The target is the bacterial ribonuclease VapC: MVLDSSVLVQLIFAEPGHRETLEHILEAEVRVVGAPTLVEVGMVLTSRLGPDNLYLLDELLMRLEARVVPFEASHAHQALSAFRRCGKGRHPAALNFGDCLSYAVAKVAGMPLAYVGDDFAQTDLA

The starting nanobody, numbered sequentially rather than by an antibody scheme, is: QVQLQESGGGLVQAGGSLRLSCTTSGFTISDFSASWFRQAPGEEREFVGAILRLSGREYYADSVKGRFTISRDNAKNTFYLQMNSLKTEDTAVYYCAAFDLDFGVDGFLMYWGQGTQVTVSS

All structures and outcomes here are model predictions, and none comes from an experiment.

Q: The first trial is F103L, in the binder's CDR3. F103 rests against the target's L11, L22, L60, R63 and L64, and its backbone hydrogen-bonds to H18. What comes of trading the ring for a leucine?

A: The modelled interaction gets much stronger, and this design becomes the parent, the one that further swaps build on. L103 keeps all four leucines but lets go of R63 and H18. Elsewhere, binder L52 and F99 lose target D58 and E59, respectively. Lost contacts hardly explain a gain, but a compact aliphatic side chain may fit this leucine-lined pocket with less strain.

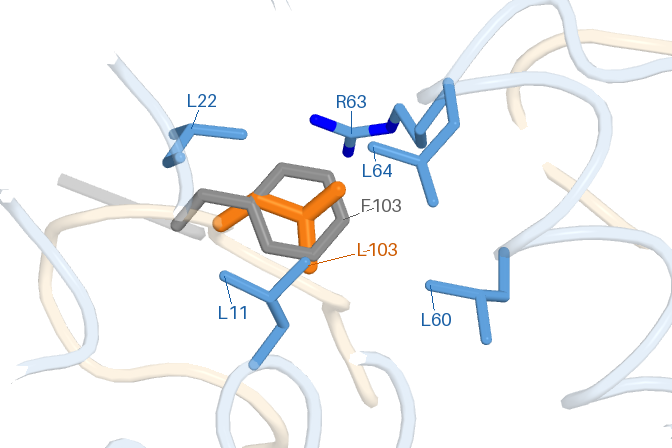
F103L, with the old side chain in gray, the new one in orange, and target L11, L22, L60, R63 and L64 in blue. The close-ups each come from a single predicted structure, whose polar contacts are dashed; only those that persist from model to model count as bonds in the text.

Q: Binder D106, also in CDR3, only grazes target A14. What does D106G do?

A: It makes a far poorer predicted binder, so the parent stays. The variant cannot be placed reliably on the target. So faint a contact does not account for that; perhaps glycine leaves the loop too flexible.

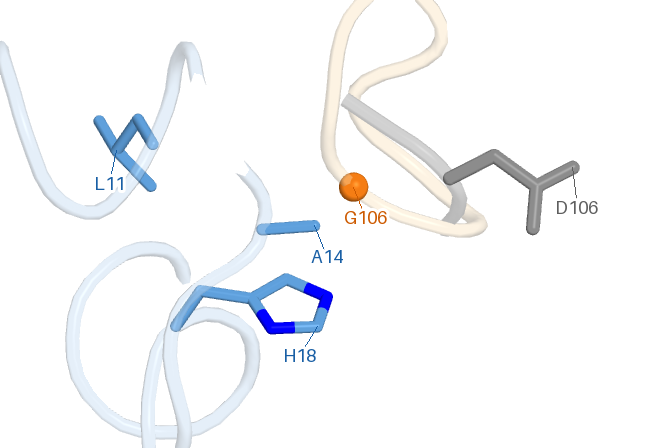
D106G beside target L11, A14 and H18.

Q: Its neighbor V105 lies just within reach of target A14, H18 and R19. How does V105E, which adds a negative charge, fare?

A: The score is about level, and the swap is not kept. E105 forms a salt bridge with target R19, while binder F99 loses target L56. A salt bridge near solvent may only repay the cost of stripping water from its charges.

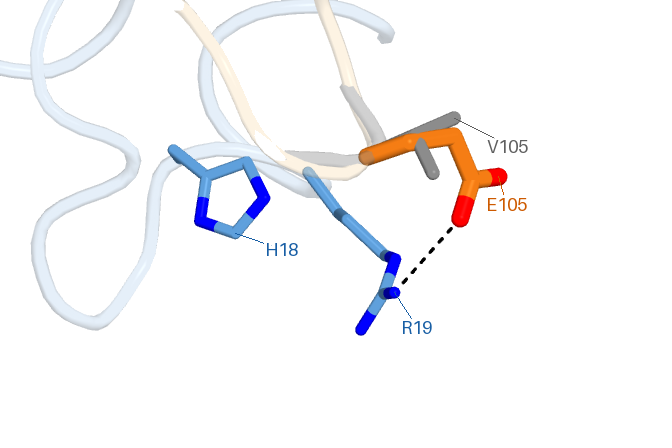
V105E with target H18 and R19.

Q: A34, in the binder's CDR1, has no lasting contact with the target. What follows from A34V?

A: The modelled interaction is essentially unchanged, and alanine stays. V34 does not engage the target either, though binder F99 slips off target L56. The added bulk probably sits too far from the interface to matter.

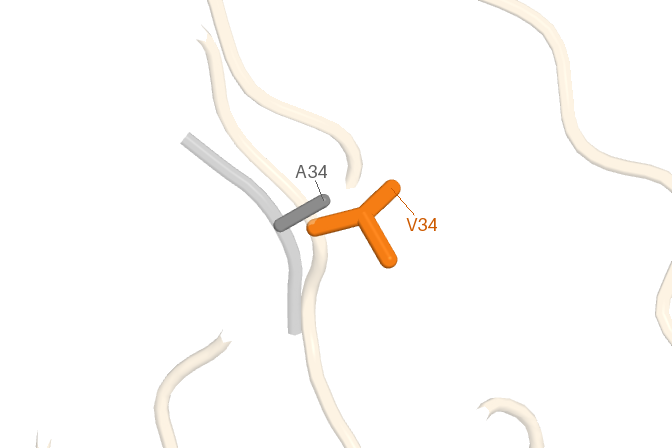
A34V, with no target residue near enough to draw.

Q: In CDR2, binder L52 leans on target Y55, near the acidic D58 and E59. What happens with L52R?

A: This variant is far inferior by the score and is dropped. No dependable pose emerges. The position seems to need a nonpolar surface against Y55, and the nearby acids apparently cannot make up for burying a charge.

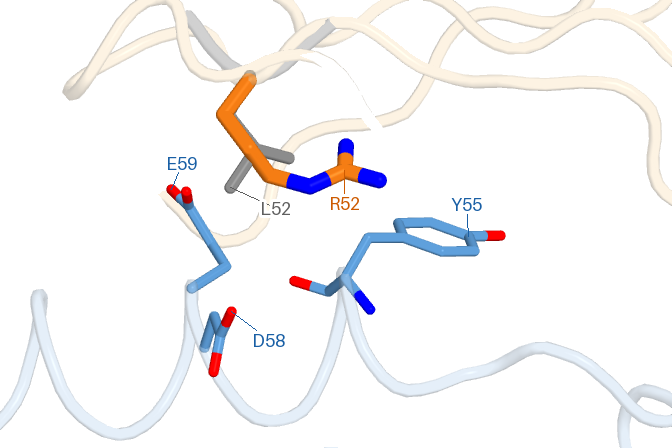
L52R laid onto the parent's pose, with target Y55, D58 and E59.

Q: Binder F108, in CDR3, lies against target L49 and L56 and shares a backbone-to-backbone hydrogen bond with I12. What is the effect of adding a hydroxyl through F108Y?

A: The predicted binder is neither better nor poorer, so the parent stands. Y108 makes the same contacts, which suggests that the ring does the work and the hydroxyl is merely tolerated.

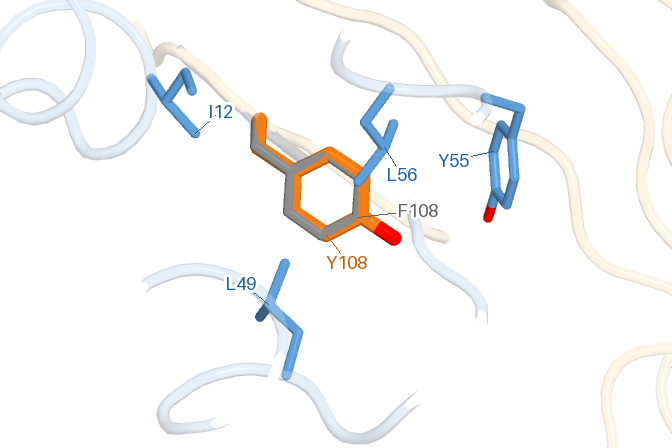
F108Y among target I12, L49, Y55 and L56.

Q: Another CDR3 ring, F99, covers Y55 and L56 on a target helix. Where does F99V leave the design?

A: The modelled interaction gets weaker, and phenylalanine is retained. V99 only brushes those two residues. Valine probably lacks both the reach and the flat face that the ring offers them.

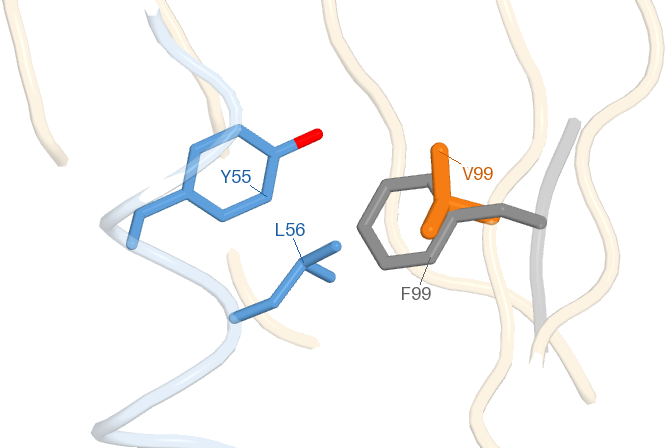
F99V facing target Y55 and L56.

Q: Return to binder F108, with its side chain on target L49 and L56 and its backbone bonded to I12. What about F108W?

A: A much poorer predicted binder results, and it is set aside. Its placement is too uncertain for contacts to be read. Since tyrosine is tolerated, the wider double ring may simply be too bulky here.

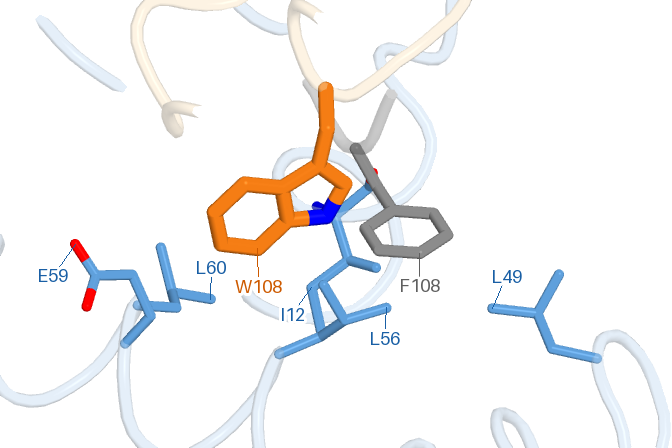
F108W with target I12, L49, L56, E59 and L60.

Q: Binder D100, in CDR3, forms a salt bridge with target R63 but also sits near the like-charged E59. How does reversing the charge with D100K play out?

A: The score hardly moves, and the parent keeps its aspartate. K100 has no persistent partner on the target. An attraction and a repulsion disappear together, and they plausibly cancel.

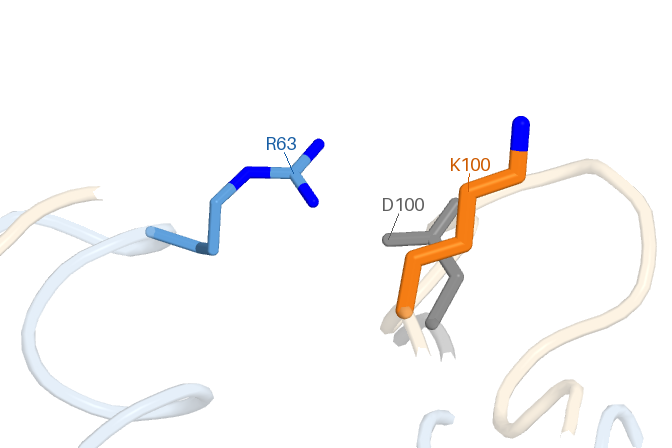
D100K and target R63.

Q: In CDR2, binder R57 makes a salt bridge with target D58. What does R57H bring?

A: The modelled interaction holds about steady, and the swap is not carried forward. H57 scarcely reaches D58, so this bridge appears to contribute little, as is common for exposed charge pairs.

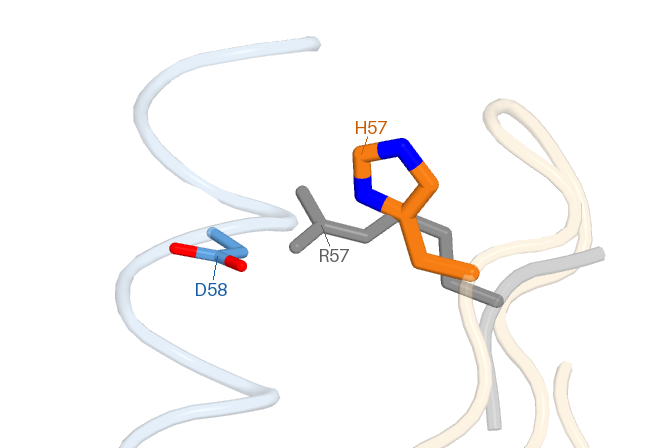
R57H next to target D58.

Q: G107, in the binder's CDR3, makes only glancing contact with target L11, I12 and A14. What if G107K puts a long side chain there?

A: By the score the variant is far inferior, and glycine stays. The prediction settles on no trustworthy arrangement. There may be no room for a side chain, or the loop may need backbone angles that only glycine adopts easily.

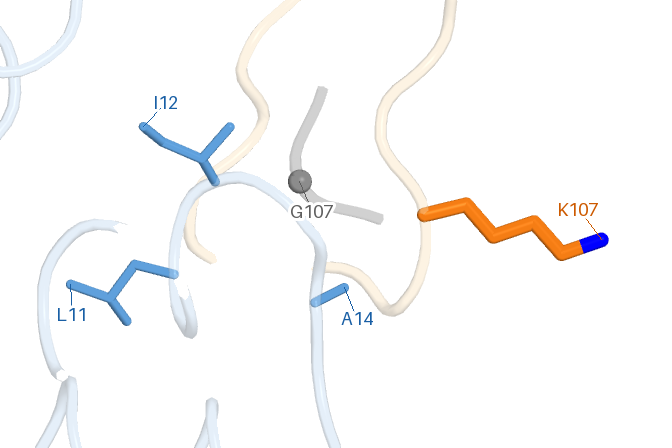
G107K laid onto the parent's pose, with target L11, I12 and A14.

Q: Take binder F99 again, resting on target Y55 and L56. Leucine is longer than valine, so how does F99L compare with the parent?

A: The modelled interaction gets much weaker, and the swap is discarded. This time there is no credible pose. Both aliphatic replacements lose ground, which points to a need for the aromatic face, though the contacts do not explain why leucine costs more than valine.

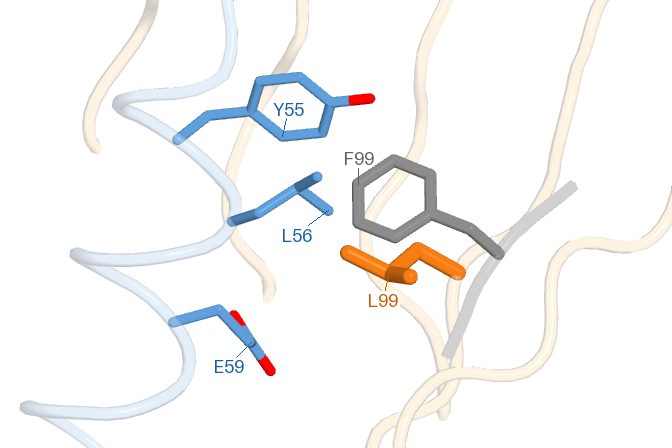
F99L with target Y55, L56 and E59.

Q: G107A adds just a methyl group where the binder's glycine skims target L11, I12 and A14. What is the result?

A: It is a far poorer predicted binder, and the parent is unchanged. Again the complex cannot be modelled with confidence. Lysine's charge and length are therefore unlikely to be the whole story, and the position seems to require glycine itself.

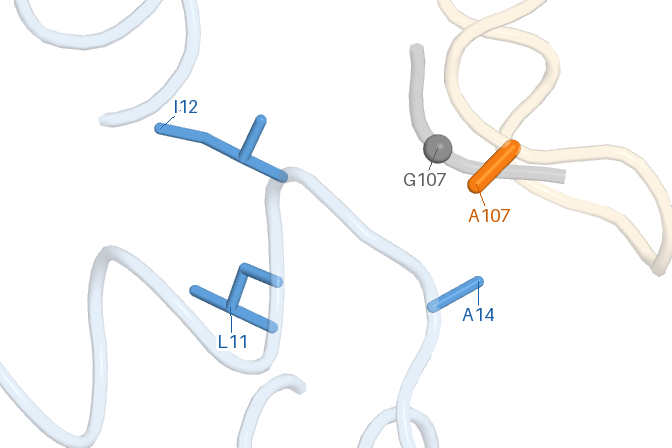
G107A laid onto the parent's pose, beside target L11, I12 and A14.

Q: Another CDR3 glycine, G104, hydrogen-bonds through its backbone to target R19. How does the design respond to G104N?

A: It comes out far inferior by the score, so G104 remains. No pose is firm enough to interpret. Asparagine has the same backbone groups, but its side chain may crowd the target or bend the loop right beside L103.

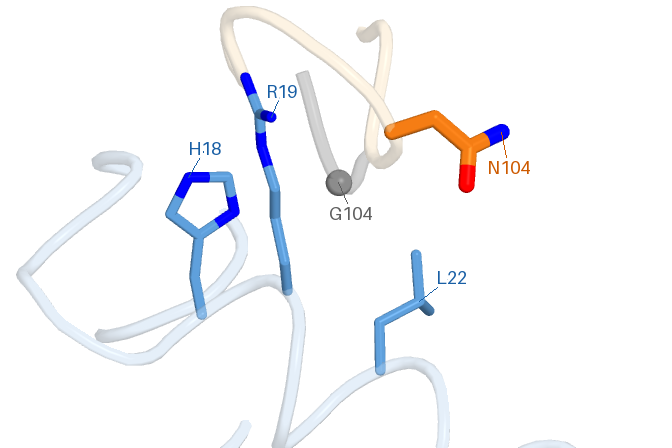
G104N near target H18, R19 and L22.

Q: Binder L103 itself nestles among target L11, L22, L60 and L64. What does L103Y do in that pocket?

A: The modelled interaction weakens sharply, and leucine is kept. The variant finds no convincing position on the target. Tyrosine restores the bulk of the original phenylalanine and adds a polar hydroxyl, both probably unwelcome in a snug, oily pocket.

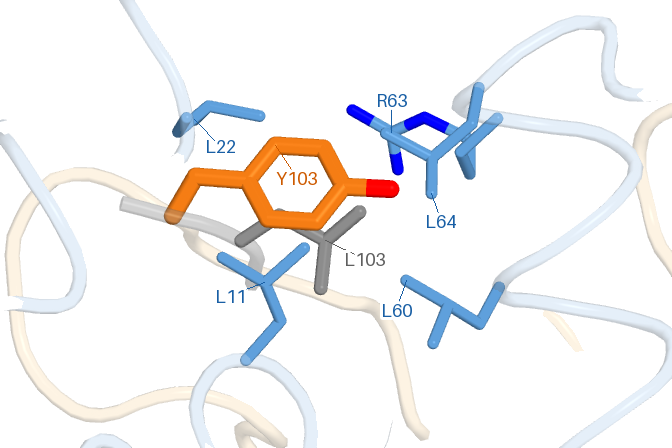
L103Y among target L11, L22, L60, R63 and L64.

Q: Back in CDR2, binder L52 still touches target Y55. What comes of L52F?

A: This is a better predicted binder, and it becomes the parent, now carrying L52F/F103L. F52 spans target Y55, L56 and E59. Binder S35 and F37 also close on Y55, with S35 adding a hydrogen bond, while binder Y59 leaves it. Binder R53 moves away from the like-charged target R63, and binder S55 loses target M62. The broader nonpolar face likely helps reseat the binder around target Y55.

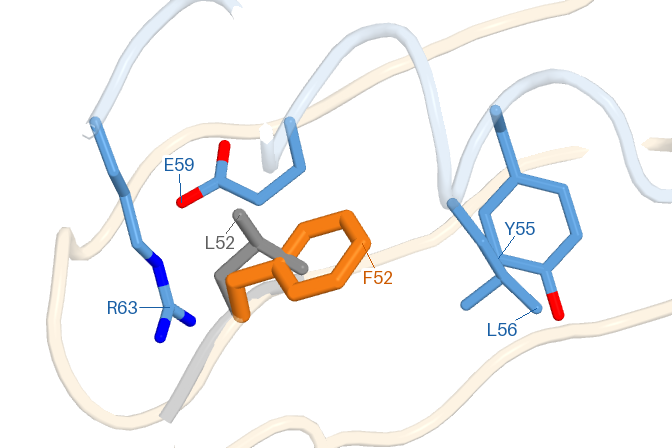
L52F with target Y55, L56, E59 and R63, the old binder laid onto the new pose.

Q: In this parent, F108 of the binder's CDR3 sits against target F13 and L49. How does F108L turn out?

A: It is inferior by the score, and the ring stays. L108 touches target L49 and L56 and makes the backbone hydrogen bond with I12, while binder L101 and L103 gain target L60 and L64, respectively. In CDR2, however, F52 loses target L56, and both the R57 salt bridge and the Y59 hydrogen bond to target E59 vanish. The smaller side chain may let CDR3 settle in at the expense of CDR2.

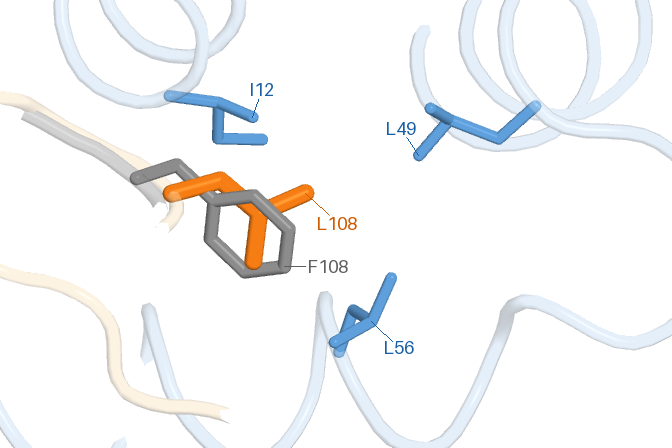
F108L with target I12, L49 and L56, the old binder laid onto the new pose.

The best design overall is L52F/F103L, far superior to the start by the score, with an interface predicted at moderate confidence: QVQLQESGGGLVQAGGSLRLSCTTSGFTISDFSASWFRQAPGEEREFVGAIFRLSGREYYADSVKGRFTISRDNAKNTFYLQMNSLKTEDTAVYYCAAFDLDLGVDGFLMYWGQGTQVTVSS

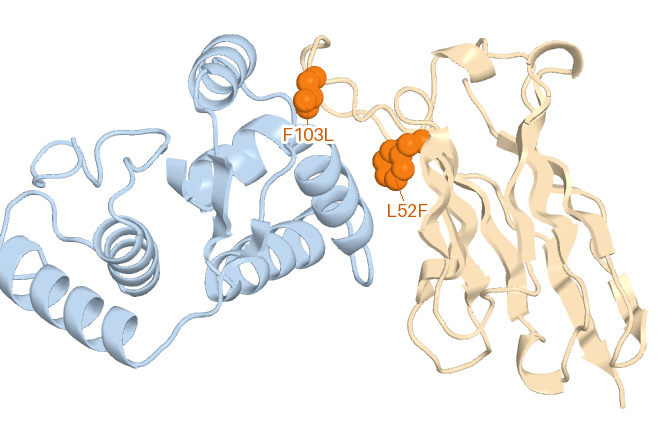
The final complex, with the target in pale blue, the binder in pale orange and the L52F/F103L side chains as orange spheres.

What, then, does this target want from a binder? The predictions favor well-fitted nonpolar side chains at two sites. The target pocket around L22 and L60 prefers leucine at binder position 103 to phenylalanine or tyrosine. The helical surface at target Y55 and L56 prefers phenylalanine at binder positions 52 and 99, with binder S35, F37, F47 and A50 also surrounding Y55. Nearby, binder position 108 does best with a single aromatic ring against target L49.

The predictions also favor leaving the binder's G104, D106 and G107 alone; in the final model they hydrogen-bond to target R19, H18 and A14, respectively. They disfavor arginine at binder position 52, valine or leucine at 99, and tryptophan or leucine at 108. Making or breaking salt bridges at binder positions 57, 100 and 105 changes little in the parent where those swaps are tried, so predicted binding seems to depend more on side-chain fit and loop shape than on pairing charges.